# Reading a nanobody interface: an anti-sigma factor antagonist

The target, an anti-sigma factor antagonist from Micromonosporaceae: MSRLVPDQEPLVVEVADSVVTVRGDLDFPCAEALRVALTSALDRDPATLTVDVERLTFIDSTGLAVLVYAWQRGQEAGVPVVLRSVPRFLTSILDITGVGELMARPAGATTAASA

The starting binder, a 123-residue nanobody: QLQLVESGGGLVQAGGSLRLSCTASGFGHVMGWFRQGPGKEREFVASIDLFGININYADSVKGRFTISRDNAKNTLYLQMNSLKSEDTAVYYCAAVQFGDSGDTSSESAYDYWGKGTRVTVSS

Structure prediction before any mutation:
């Protein structure tokens, strides 16, 4: 998905316990900072990792891959990774890419399918 | 850590079709296909981003090959139609998980590689 507006907003990532808050543009130049923050948060073995995306203004393929990677690491560790306050543009991207369907699976989706 | 496993290769007559699959153990924001023909260097075939919007093809396969991905299944596809003997090669799945994708037609952009699947096109 190409950016239609020439502006870039710097990515801001805040971590408070098991909530990682993301604001601005989540794209290739900045996605690494989020990946590190999410990985560090998962390494603390929280009951749930919440990613608050209310203030997210843009996402590209790299940014979306970081969210999916964190979700997959959570699945492996038994930690649900959930998006909170999803803005409308991101809901559309999650639907079109099929990522919304993927990330909606309950923790241990393979085990659930086996039962 | 990302593992890629290709399948779907085989023997086919010129003019025929094959569909290659690549199952990934994780997620790459850019996925691609490369191939290495007998006595040749490995060359780019096609690439696709996670959105399915930035799609690139080598000139030699444009109009005949279609790359696609199913993100819910972590699977990449290459539909190969109108096959020619010069399409004979080992086909490799490749991925960029998080790094700078740069020029996605360059194999140096890709961090992870499968073992390949053999396609032989007979005349």

The site is largely helical. Binder Phe27 rests against target Val68 and Leu102, and binder His29 against target Thr62 and Ala65. Binder Asp49, Leu50 and Phe51 gather around target Ser61, while binder Phe98 lies against target Arg35, Val66 and Tyr69.

Numbering is sequential along each chain and follows no antibody scheme. All structures and binding changes come from computational prediction, not measurement. Each design is compared with the parent sequence, meaning the best one so far.

## 1. Asp49 to Lys, Phe98 to Ser

The predicted outcome for these mutations, relative to the parent sequence, is a large loss. Serine removes the ring lying against target Arg35, Val66 and Tyr69, and lysine reverses the charge beside target Ser61. Either could be costly, but the variant has no reliable bound structure to inspect.

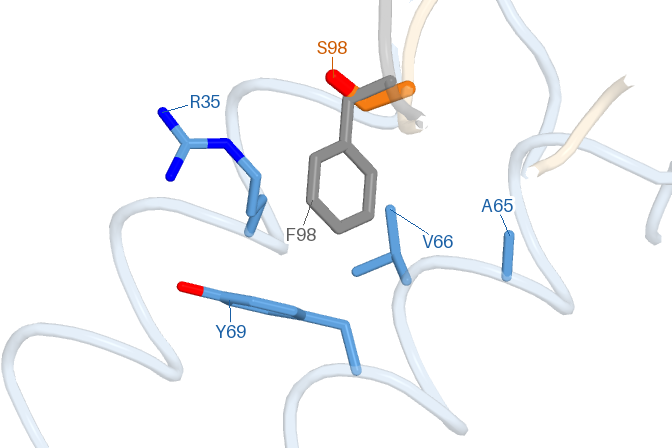
Phe98 to Ser, overlaid on the parent pose near target Arg35, Val66 and Tyr69, with the old side chain gray, the new one orange and target residues blue. Each close-up shows one of several predicted models, with close polar atoms joined by dashes; only those that persist from model to model count as bonds in the text.

## 2. Phe27 to Met, Gln97 to Tyr

This variant is predicted to lose much of its affinity. In the parent, binder Phe27 meets target Val68 and Leu102, while binder Gln97 only grazes target Ala65 and Tyr69. The variant cannot be placed with confidence, so the cause stays open.

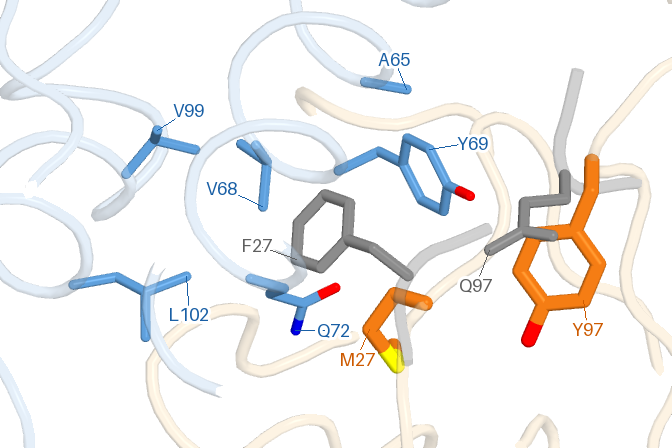
Phe27 to Met and Gln97 to Tyr, overlaid on the parent pose near target Val68, Tyr69 and Leu102.

## 3. Asp49 to His, Phe51 to Val

By prediction, this design binds less tightly than the parent sequence. Binder Asp49 touches target Ser61, and binder Phe51 spans target Ile59, Asp60, Ser61, Leu64 and Ile93. Valine may be too short for that patch, although the new contacts are uncertain.

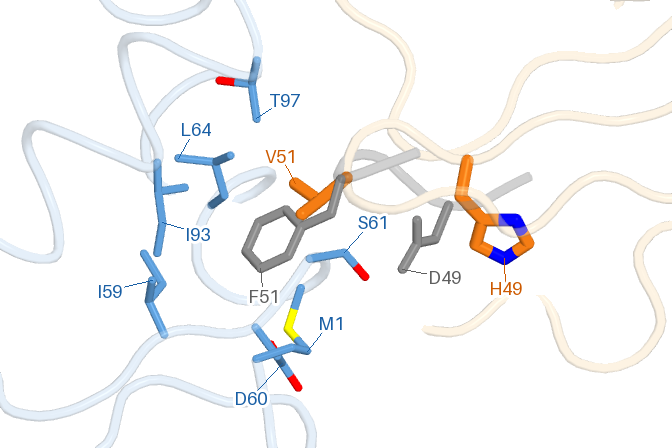
Phe51 to Val and Asp49 to His near target Ile59, Ser61, Leu64 and Ile93.

## 4. Phe51 to Leu, Gly99 to Pro

With these mutations, the nanobody is expected to bind more strongly. Binder Leu51 keeps only target Asp60 and Ser61 from the old ring's patch. Binder Pro99 lacks the glycine's faint touch on target Phe28, which binder Asp100 also leaves.

Meanwhile, binder His29 gains a hydrogen bond to target Ser61. That bond, or a loop stiffened by proline, may outweigh the lost packing. Both mutations pass into the parent sequence.

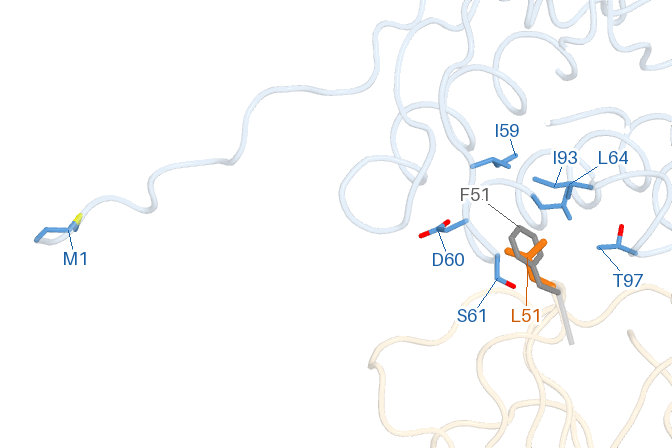
Phe51 to Leu near target Asp60, Ser61, Leu64 and Ile93.

## 5. Asp49 to Ile, Leu50 to Val

The modelled interaction suffers badly. In the parent, binder Asp49 brushes target Ser61, while binder Leu50 hydrogen-bonds to it through the backbone and nestles against target Leu64 and Ala65. Adjacent beta-branched residues might distort this arrangement, but no dependable pose emerges to show it.

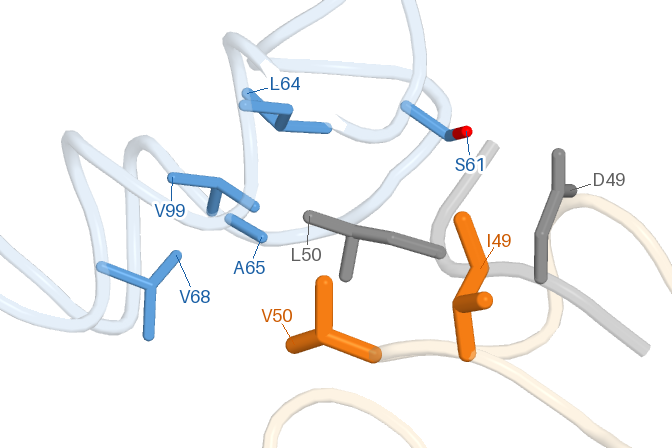
Leu50 to Val and Asp49 to Ile near target Ser61, Leu64 and Ala65.

## 6. Leu50 to Asn, Gln97 to Leu

This variant is expected to show much weaker binding than the parent sequence. Asparagine puts a polar amide where leucine meets nonpolar target Leu64 and Ala65, a plausible mismatch. Binder Gln97 only skims target Tyr69 and Gln72, and the placement of both replacements is unresolved.

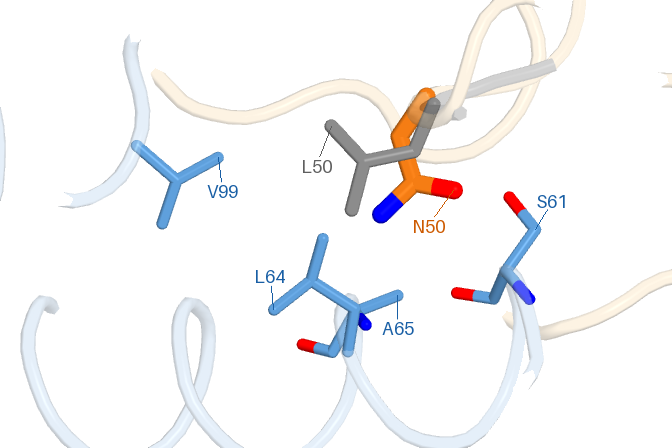
Leu50 to Asn, overlaid on the parent pose near target Ser61, Leu64 and Ala65.

## 7. Gly26 to Asn, Phe98 to Glu

Against the parent sequence, the computed result is a loss. Binder Asn26 presses on target Gln72, which glycine hardly reaches, and hydrogen-bonds to target Glu76. Binder Glu98 touches and hydrogen-bonds to target Tyr69 but gives up target Arg35 and Val66. The new polar contacts apparently cannot replace the ring's broad packing.

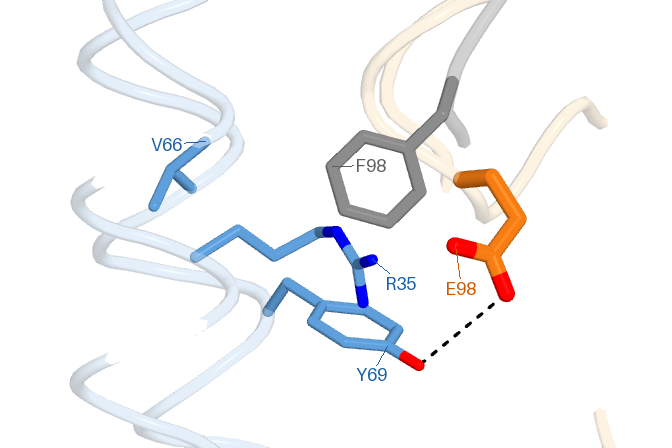
Phe98 to Glu near target Arg35, Val66 and Tyr69.

## 8. Asp49 to Tyr, Phe98 to Tyr

Predicted affinity falls steeply. One tyrosine adds bulk beside target Ser61, and the other adds a hydroxyl to the ring facing target Arg35, Val66 and Tyr69. Without a trustworthy pose, crowding at either site is conjecture.

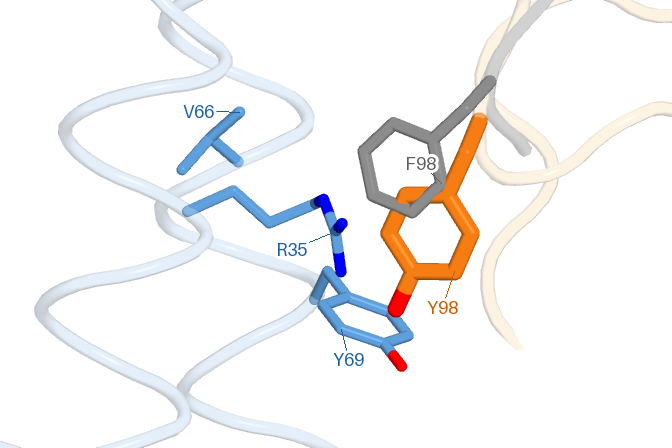
Phe98 to Tyr, overlaid on the parent pose near target Arg35, Val66 and Tyr69.

## 9. Leu51 to Ser, Phe98 to Tyr

This design is modelled as binding far less tightly, and its position on the target is uncertain. Serine shrinks the side chain that meets target Asp60 and Ser61. Binder Tyr98 is shared with design 8, suggesting that its hydroxyl is poorly accommodated, though neither design isolates it.

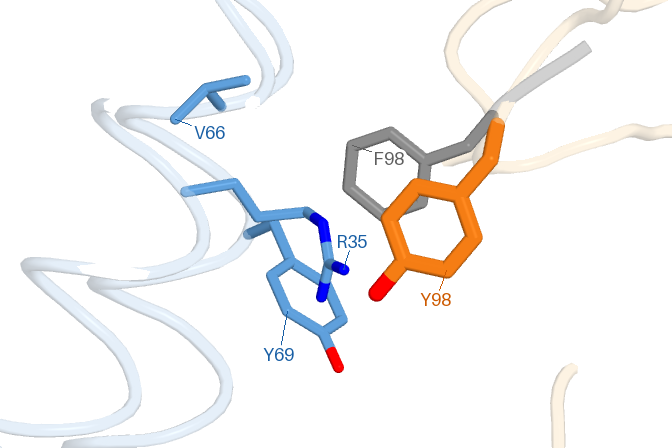
Phe98 to Tyr, superimposed on the parent pose beside target Arg35, Val66 and Tyr69.

## 10. Gly26 to Leu, His29 to Tyr

So mutated, the nanobody is predicted to bind less strongly. Binder His29 hydrogen-bonds to target Ser61 and also touches target Thr62 and Ala65. Neither Tyr29 nor Leu26 holds a lasting contact, and the binder shifts, perhaps because tyrosine is too large for the histidine's place.

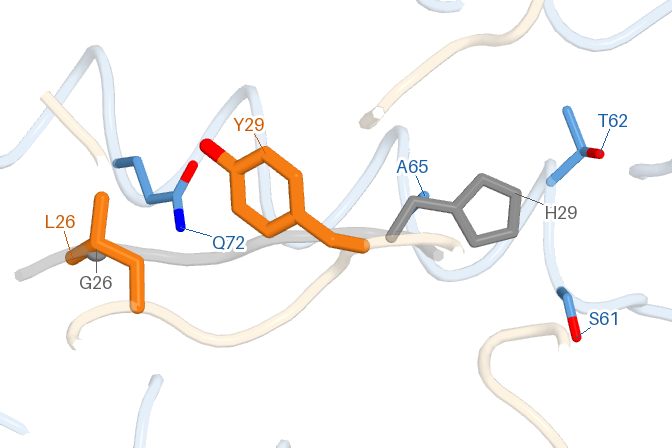
His29 to Tyr and Gly26 to Leu near target Ser61, Thr62, Ala65 and Gln72.

## 11. Asp49 to Leu, Leu51 to Ile

The computed interaction suffers greatly. Binder Leu49 sits more firmly against target Ser61 than aspartate does, and binder Ile51 keeps that serine while trading target Asp60 for Leu64 and Thr97. These contacts do not explain the loss.

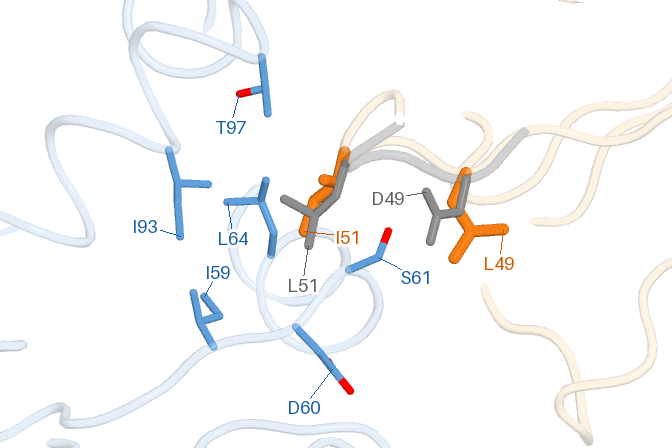
Leu51 to Ile and Asp49 to Leu near target Asp60, Ser61, Leu64 and Thr97.

## 12. Phe27 to Leu, Leu50 to Asn

Much weaker binding is expected here, and no convincing complex forms in the prediction. Leucine keeps binder position 27 nonpolar, as suits target Val68. Suspicion falls more on binder Asn50, which, as in design 6, replaces a hydrophobic partner of target Leu64 and Ala65.

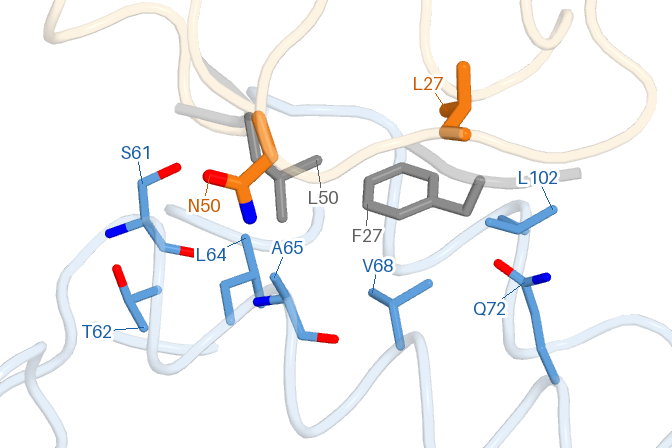
Leu50 to Asn and Phe27 to Leu, overlaid on the parent pose near target Leu64, Ala65 and Val68.

## 13. Phe27 to Val, His29 to Glu

The predicted outcome, relative to the parent sequence, is a large gain. Binder Val27 preserves the contact with target Val68 and the backbone hydrogen bond to target Gln72. Binder Glu29 retains the histidine's contacts and adds hydrogen bonds to the side chain and backbone of target Thr62. Binder Phe98 also reaches target Ala65.

A carboxylate suits the start of a helix, where it can accept hydrogen bonds from hydroxyls and exposed backbone amides. This probably contributes, though valine may too. Both mutations join the parent sequence.

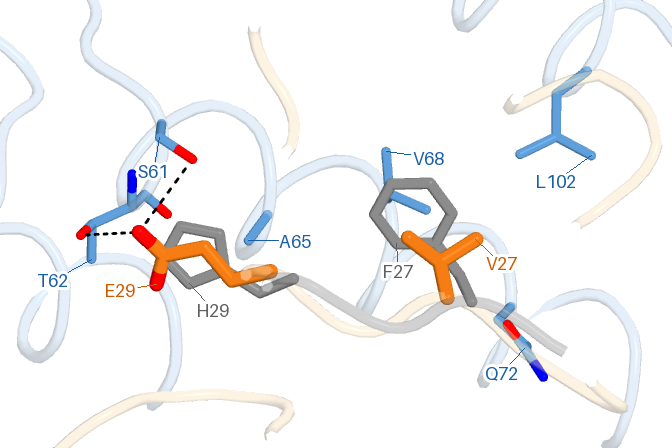
His29 to Glu and Phe27 to Val near target Ser61, Thr62, Val68 and Gln72.

## 14. Val27 to Phe, Glu29 to Asp

This variant is predicted to lose affinity. Binder Phe27 adds packing against target Ala65 and Tyr69, while binder Asp29 keeps the bond to target Ser61 but loses target Thr62. Aspartate carries the same charge on a shorter arm, so reach appears to matter.

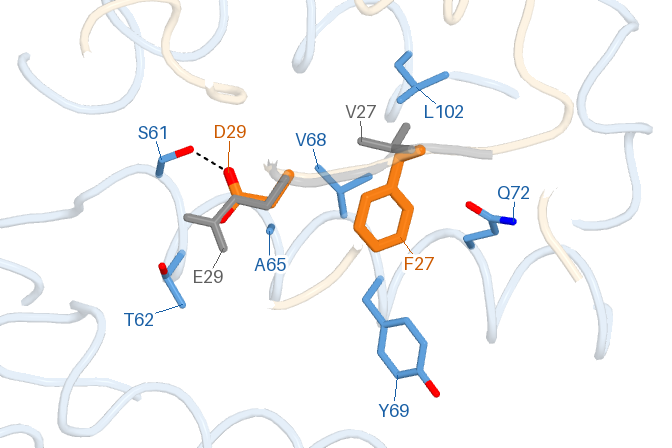
Glu29 to Asp and Val27 to Phe near target Ser61, Thr62, Ala65 and Tyr69.

## 15. Glu29 to His, Gly102 to Phe

As modelled, this design binds less tightly than the parent sequence. Binder His29 still touches target Thr62 but no longer hydrogen-bonds to it, and binder Phe98 leaves target Ala65. A new contact between binder Phe102 and target Phe28 seems too little to compensate.

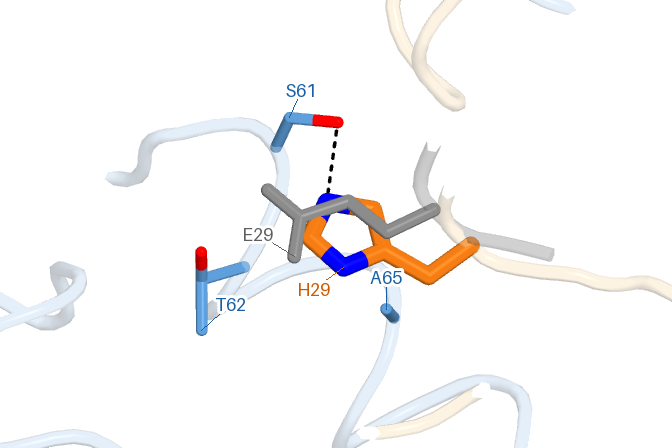
Glu29 to His near target Ser61, Thr62 and Ala65.

## 16. Glu29 to Asp, Val96 to Pro

With this pair, the nanobody is expected to bind far less strongly. Binder Asp29 loses target Ser61 and Thr62, keeping only Ala65. Binder position 96 has no stable contact before or after, but proline may reshape its loop, since nearby Phe98 loses target Ala65 and Val66.

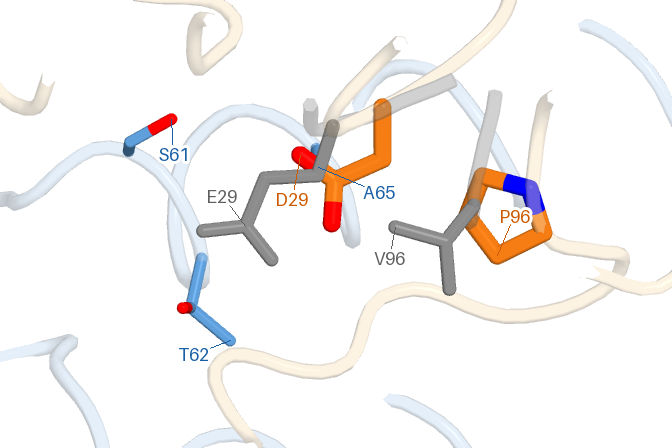
Glu29 to Asp and Val96 to Pro, shown with target Ser61, Thr62 and Ala65.

## 17. Gly26 to Tyr, Phe98 to His

The predicted interaction suffers heavily. Binder Tyr26 gains packing against target Gln72 and a hydrogen bond to target Glu76. However, binder His98 retains only target Arg35, and binder Glu29 loses its bond to target Ser61. The smaller, more polar ring seems a poor match for target Ala65, Val66 and Tyr69.

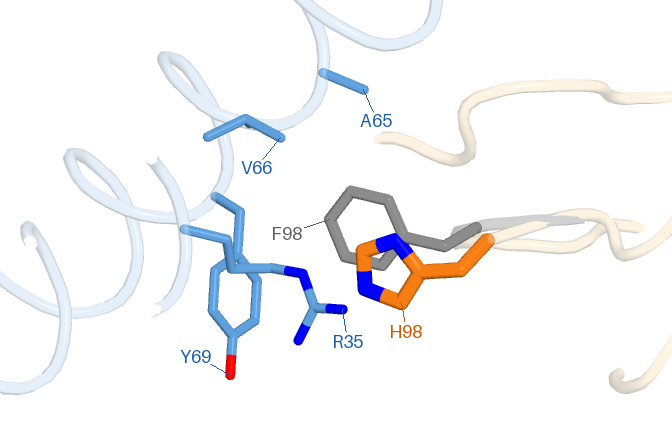
Phe98 to His near target Arg35, Ala65, Val66 and Tyr69.

## What this target wants from a binder

Design 13 ranks highest, with predicted binding far stronger than the starting nanobody's. It carries Phe27 to Val, His29 to Glu, Phe51 to Leu and Gly99 to Pro.

Its sequence: QLQLVESGGGLVQAGGSLRLSCTASGVGEVMGWFRQGPGKEREFVASIDLLGININYADSVKGRFTISRDNAKNTLYLQMNSLKSEDTAVYYCAAVQFPDSGDTSSESAYDYWGKGTRVTVSS

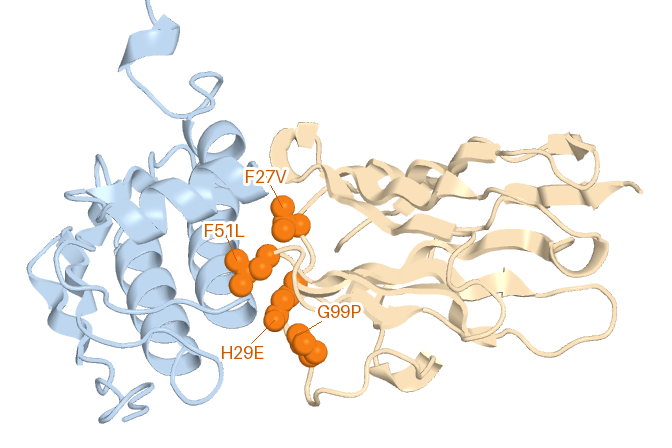
The final complex, with the target pale blue, the binder pale orange and side chains that differ from the start as orange spheres.

The predictions favor glutamate at binder position 29, long enough to hydrogen-bond to target Ser61 and Thr62. Around it they favor nonpolar binder residues: Val27 against target Val68, Leu50 against target Leu64 and Ala65, Leu51 beside target Asp60 and Ser61, and Phe98 across target Arg35, Ala65, Val66 and Tyr69. Hydrogen bonds involving backbone atoms link binder Val27, Leu50, Asn71 and Ala72 to target Gln72, Ser61, Thr97 and Arg105, respectively.

In the binder, the predictions disfavor replacing Asp49, shortening Glu29, putting valine or asparagine at position 50, and making position 98 more polar. Added contacts at positions 26 and 102 do not rescue the designs that carry them. Because every design changes two residues, each preference for a single position remains an inference.